Biochemist: The target is a STAS/SEC14 domain-containing protein from Marixanthomonas: MLSPEPILVELEFGTLEIHENCVISTINEGILFDKEERKKMYEVFEKYFEGKPFIYISNRKNDYTVNPTSYLQEDHFSNHLVGMAVLCYSQSSYDNALFEKQFYKRAFNVFYTVEACKLWAKEILHNKN

The starting nanobody is: QVQLQESGGGLVQAGGSLRLSCAASGTDFSLVNPGWYRQAPGKERELVAGISRYGYAAYADSVKGRFTISRDNAKNTVYLQMNSLKPEDTAVYYCAVKVRDESNPGTVTEYWGQGTQVTVSS

Co-folded model of the target and the binder:
Amino acid sequence: MLSPEPILVELEFGTLEIHENCVISTINEGILFDKEERKKMYEVFEKYFEGKPFIYISNRKNDYTVNPTSYLQEDHFSNHLVGMAVLCYSQSSYDNALFEKQFYKRAFNVFYTVEACKLWAKEILHNKN
Amino acid sequence: QVQLQESGGGLVQAGGSLRLSCAASGTDFSLVNPGWYRQAPGKERELVAGISRYGYAAYADSVKGRFTISRDNAKNTVYLQMNSLKPEDTAVYYCAVKVRDESNPGTVTEYWGQGTQVTVSS
Repeated sequence: MLSPEPILVELEFGTLEIHENCVISTINEGILFDKEERKKMYEVFEKYFEGKPFIYISNRKNDYTVNPTSYLQEDHFSNHLVGMAVLCYSQSSYDNALFEKQFYKRAFNVFYTVEACKLWAKEILHNKN
Repeated sequence: QVQLQESGGGLVQAGGSLRLSCAASGTDFSLVNPGWYRQAPGKERELVAGISRYGYAAYADSVKGRFTISRDNAKNTVYLQMNSLKPEDTAVYYCAVKVRDESNPGTVTEYWGQGTQVTVSS
């Protein structure tokens, strides 16, 4: 019963790809990703992952700004989000993600390929069991 | 190789001020994102403030408006100016950096100072 294609959810500020154990976001260029955007995204997470542990993968393909203080309130929105992977395409994006990591309370890692993100997600979800 | 040394802690009355310093060696400080953390007895270590290599600063809600993080790249030093101190600010304060791990892409190595005690009396 496994579908090879993800469920696609369009939001005003980006697109979410819903997979069995993870969700991949691609946020539109020029967006300021702050508390309101995060709240709307997490409402989708709760719809598709209620009762199941999952990993959020942030695909930084487009240039947008994240306000990292929004991470300090993450527990308010979802208890089943195990951790976050950031998929980067440049050194500057990687460095910005390392700054964001300081504000995130759960597992957080930064990678240059989607395959590495998914492999890490499997490892983290297995240990959470 | 990366070493962090905190200083500037001490005993202060509520409402007072302290300035913490963290001197770094073994890395080009202009390439890192230092942060200040604190740990009160019986509590988990929590982030207080961070400053990016580009100078962007962000603060925990509990200290916003009272604490200021700054950096002096020429001295390889990050500072935490703490004003309007409260007894709830009593903790050991740690300086930390997270450096890209050259041997394991996609990971970081964390370096921590030894900590400096801040005690705020009522």

Structural biologist: However plausible they seem, these structures and binding effects are computed, not measured.

Biochemist: Numbering sequentially along each chain, is binder G106→L, in CDR3, a downgrade from the parent sequence?

Structural biologist: The starting design has no reliable pose, so the glycine's contacts are unknown. Yes, it is a predicted downgrade. The mutant cannot be placed confidently either, which leaves the loss unexplained.

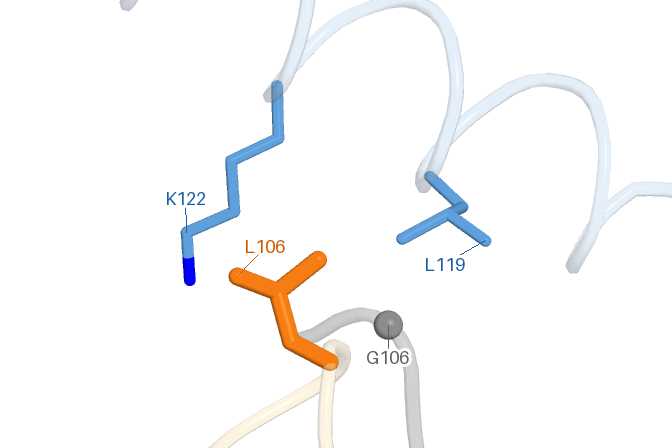
G106→L near target L119 and K122, with the old binder laid onto the new pose (old side chain gray, new one orange, target residues blue). Dashes in these pictures mark polar contacts in a single prediction; the text goes by what most predictions agree on, which may be fewer bonds.

Biochemist: How does Y56→I, in CDR2, compare with the parent sequence?

Structural biologist: The tyrosine has no assignable partners, and the mutant probably underperforms. Its docking remains uncertain with the smaller, branched side chain, so I cannot say why.

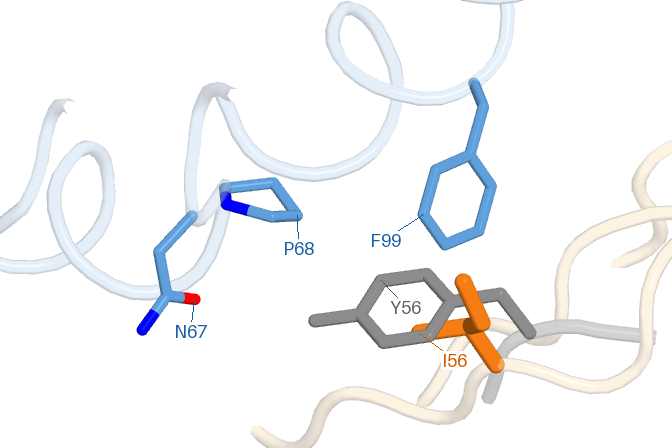
Y56→I, with target N67, P68 and F99.

Biochemist: Is P34→F, in CDR1, an improvement or a regression?

Structural biologist: What the proline touches is unclear, and the mutant is predicted to perform on par. Adding an aromatic ring yields no dependable pose, and the proline stays.

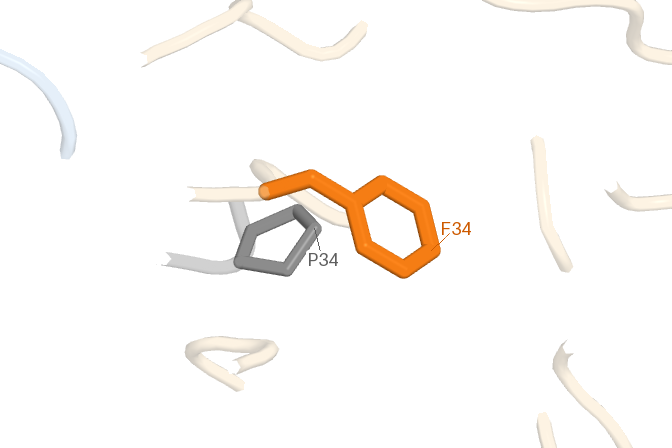
P34→F, with no target residue close enough to draw.

Biochemist: What happens to predicted affinity with G50→F, in CDR2?

Structural biologist: This glycine's contacts are also unknown. Predicted affinity falls. The ring may be too bulky, but there is no trustworthy complex to confirm that.

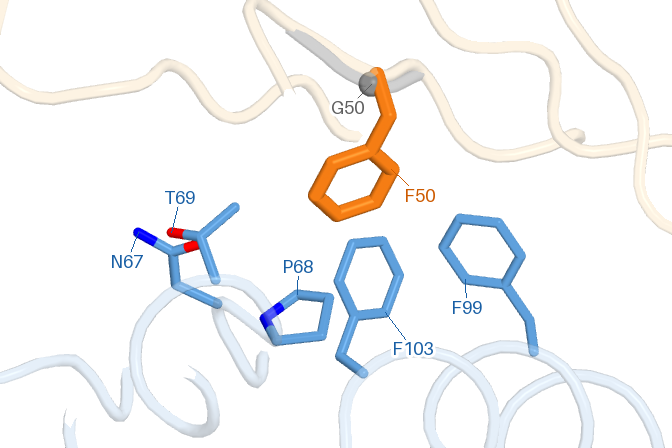
G50→F near target P68, F99 and F103, with the old binder laid onto the new pose.

Biochemist: Would Y56→R be worth keeping?

Structural biologist: It replaces the same unplaced CDR2 tyrosine. Yes, predicted binding improves, and this becomes the parent sequence. A credible pose emerges, with the arginine hydrogen-bonding to the backbone of target V66 and resting against target F99. Its long, flexible stem and hydrogen-donating tip probably serve both partners in a way that tyrosine and isoleucine cannot.

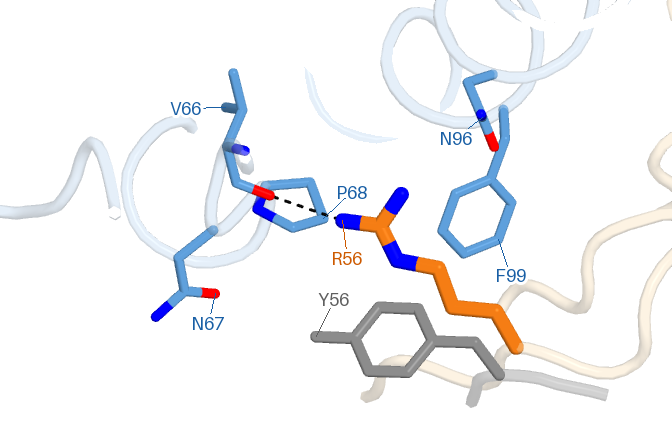
Y56→R, with target V66, N96 and F99.

Biochemist: Binder P105, in CDR3, has no consistent target contact. Is P105→V a downgrade?

Structural biologist: No, it is modelled as a lateral move and is not kept. The valine grazes target Y94, V110 and F111, and the binder's G106 backbone gains a hydrogen bond to Y94. These additions apparently count for little.

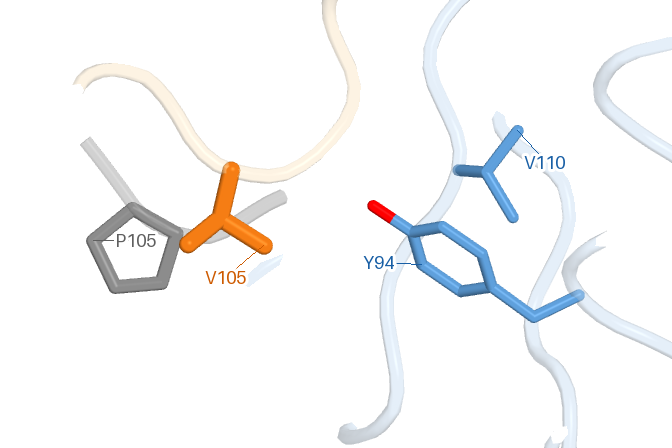
P105→V, with target Y94 and V110.

Biochemist: Binder L31, in CDR1, also lacks a steady partner. How does L31→N fare?

Structural biologist: It probably matches the parent sequence, so leucine stays. The asparagine finds no regular partner either, which may explain the tolerance. Elsewhere, the binder's G106 backbone gains a hydrogen bond to target Y94, while binder N33 loses one to the backbone of target D95.

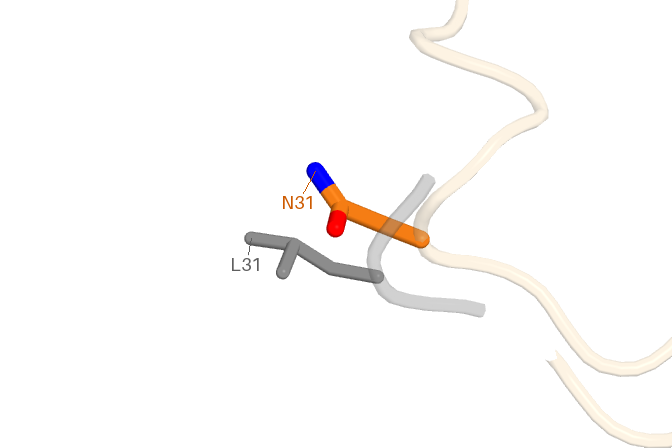
L31→N, with no target residue near enough to show.

Biochemist: Binder P34 now lightly touches target Q102. Is P34→A an improvement or a regression?

Structural biologist: A predicted improvement, and it joins the parent sequence. The alanine touches Q102 just as lightly. The same hydrogen bonds are gained and lost as with the neutral L31→N, so contacts do not explain the benefit. Alanine may free the backbone from proline's constraint without phenylalanine's bulk, though phenylalanine appears only in a different background.

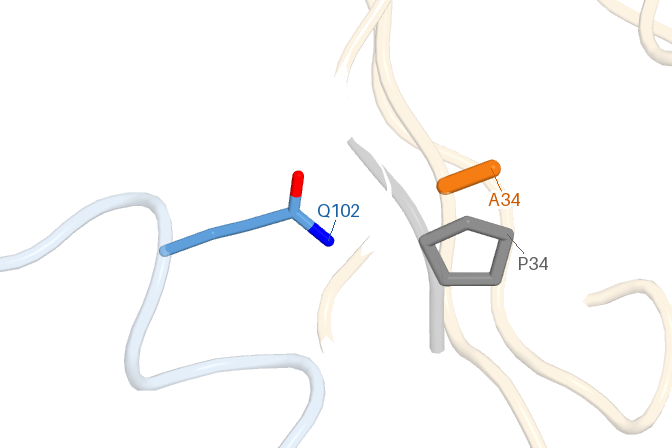
P34→A, with target Q102.

Biochemist: In this parent sequence, binder P105 skims target Y94. How does P105→V change predicted affinity here?

Structural biologist: It holds steady, and proline is retained. The valine sits more firmly against Y94, and the binder's G106 backbone gains a hydrogen bond to target K101. Losing proline's rigidity may offset the extra contact.

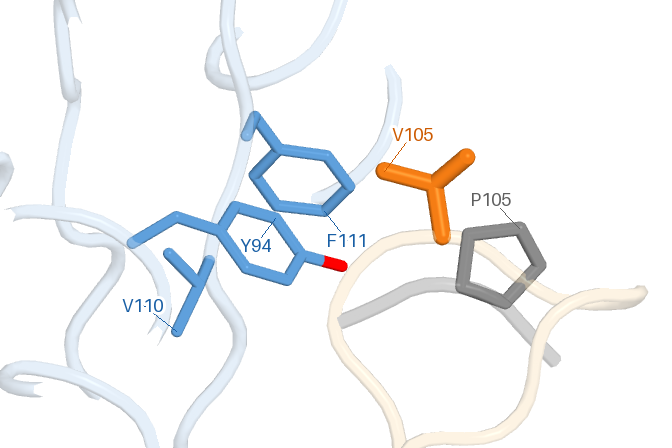
P105→V, with target Y94, V110 and F111.

Biochemist: Binder R100, in CDR3, forms a salt bridge with target D95 and leans on target L98. Would R100→S be worth adopting?

Structural biologist: No, predicted binding declines. Serine loses the salt bridge and scarcely reaches L98. This stretch of target helix seems to favor a long, positive side chain that can meet both its acidic and hydrophobic residues.

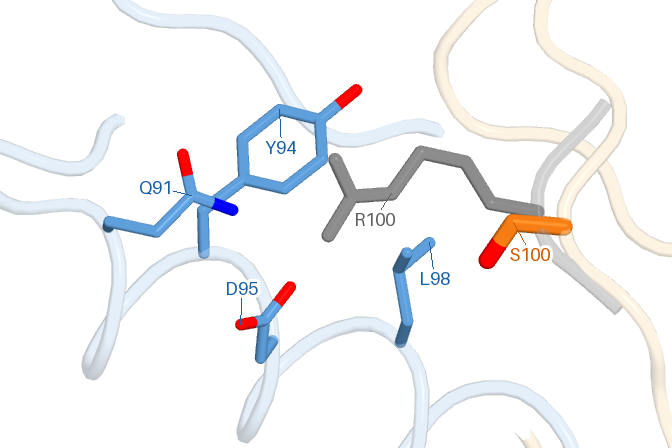
R100→S, with target Y94, D95 and L98.

Biochemist: Binder K98, also in CDR3, only brushes target Q102. Should K98→S be considered a downgrade?

Structural biologist: No, it is a large predicted upgrade and becomes the parent sequence. Serine still only brushes Q102, and binder A58 loses its packing against target F99, so the contacts do not account for the gain. Perhaps removing a long, charged side chain lets CDR3 settle more comfortably.

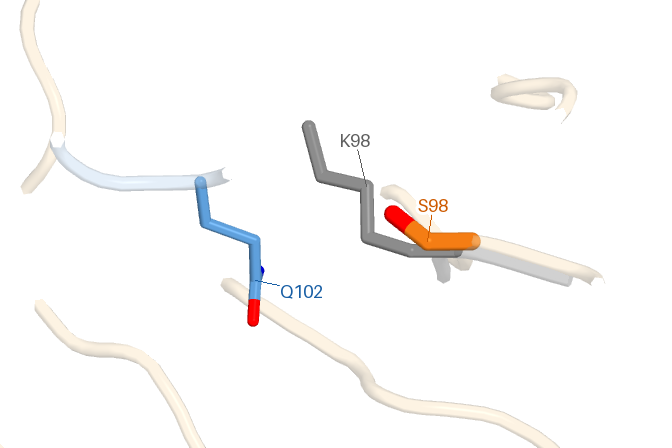
K98→S, with target Q102.

Biochemist: Binder G50 makes glancing contact with target F99, Q102 and F103. How does G50→K compare with the parent sequence?

Structural biologist: It is expected to underperform by a wide margin. The binder no longer has a reliable pose. Lysine probably forces bulk and charge against a closely fitting aromatic patch, and the earlier loss with phenylalanine also fits a shortage of room.

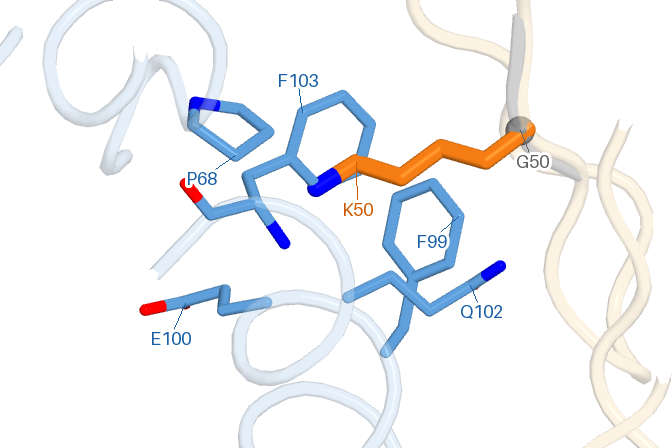
G50→K near target F99, Q102 and F103, with the mutant laid onto the earlier design's pose.

Biochemist: The backbone of binder G106 hydrogen-bonds to target Y94 and to the backbone of target V110. Is G106→D an improvement or a regression?

Structural biologist: A large predicted regression. Both bonds disappear, leaving aspartate in faint contact with Y94, and binder V108 comes off target K101. Binder N33 regains its bond to the target's D95 backbone and binder L47 settles against target Q102, without making up the loss. Glycine's size and flexibility probably let the loop meet the target strand, consistent with leucine's earlier decline.

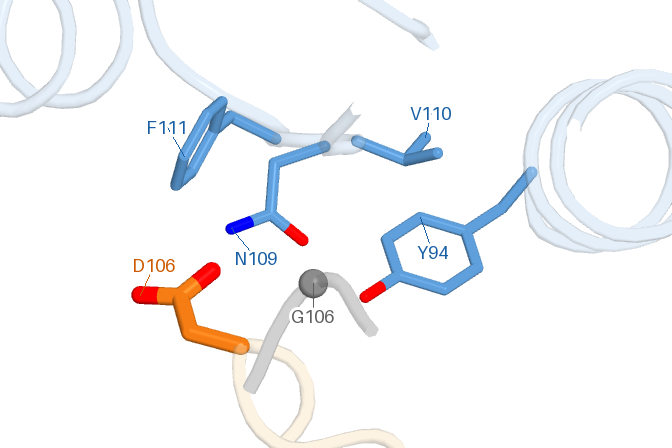
G106→D, with target Y94, N109, V110 and F111.

Biochemist: Binder G35, in CDR1, just reaches target Q102. What does G35→K do to predicted affinity?

Structural biologist: It falls sharply. The lysine presses against Q102 and binder A58 regains contact with target F99, but the backbone bond between binder G106 and target V110 is lost. The added bulk may shift the binder enough to pull CDR3 from the strand.

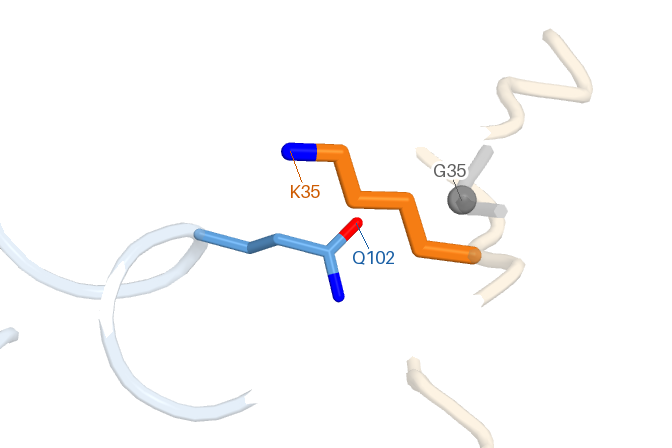
Binder G35→K, with target Q102.

Biochemist: Binder T107, in CDR3, hydrogen-bonds to target K101. Would T107→E be worth keeping?

Structural biologist: No, modelled binding weakens. Glutamate forms a salt bridge with K101 and a hydrogen bond to target N109, yet binder G106 again loses its backbone bond to target V110. That pairing may be worth more than the new polar contacts, which must compete with water.

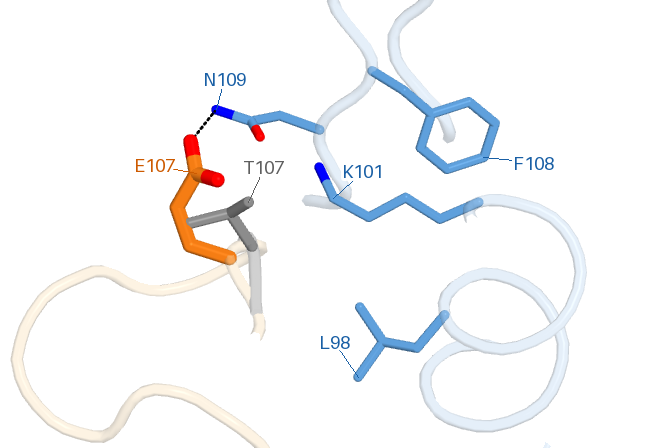
T107→E, with target L98, K101 and N109.

Biochemist: Binder I51, in CDR2, lightly contacts target F99 and Q102. Is I51→L a downgrade?

Structural biologist: Yes, a predicted downgrade. Leucine grazes only F99, while binder A58 regains its packing there. These small shifts offer no clear explanation, though isoleucine's branching near the backbone may better support the local fold.

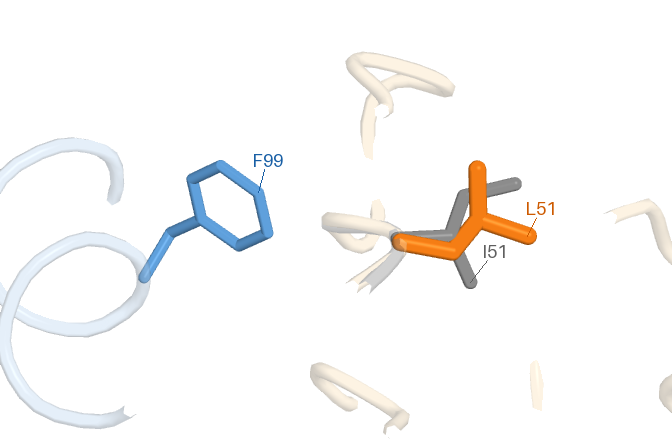
I51→L, with target F99.

Biochemist: Which design is best overall?

Structural biologist: The Y56→R + P34→A + K98→S mutant is predicted to bind far better than the start, with moderate confidence in its interface. Its sequence is: QVQLQESGGGLVQAGGSLRLSCAASGTDFSLVNAGWYRQAPGKERELVAGISRYGRAAYADSVKGRFTISRDNAKNTVYLQMNSLKPEDTAVYYCAVSVRDESNPGTVTEYWGQGTQVTVSS

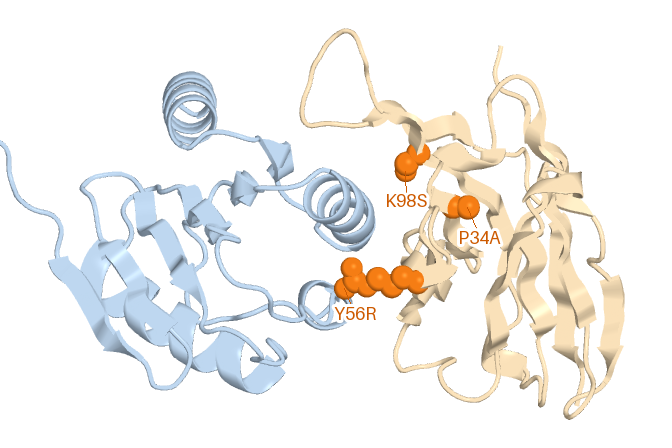
The whole final complex, with the target pale blue, the binder pale orange and the side chains that differ from the start as orange spheres.

Biochemist: What does this target want from a binder?

Structural biologist: The predictions favor covering its helical aromatic patch. Binder N33, S52 and R56 lie against target F99, and binder L47 and A58 against target F103. Arginine is the best residue tried at 56, where it also reaches the target's V66 backbone.

They also favor complementary polar groups around that patch. Binder R53 forms a salt bridge and Y54 a hydrogen bond with target D95, while binder D61 pairs with target K35. In CDR3, the long R100 covers target Y94 and L98, and V108 meets target L98 and K101. Binder T107 hydrogen-bonds to K101, and glycine at 106 bonds through its backbone to target Y94 and V110.

Near target Q102, the predictions favor small binder residues: serine at 98, glycines at 35 and 50, and alanine at 34, whose backbone hydrogen-bonds to Q102 in the final model. They argue against putting bulky or charged side chains at 35, 50 or 106, shortening R100, swapping I51 for leucine, or gaining a salt bridge at the cost of CDR3's backbone pairing.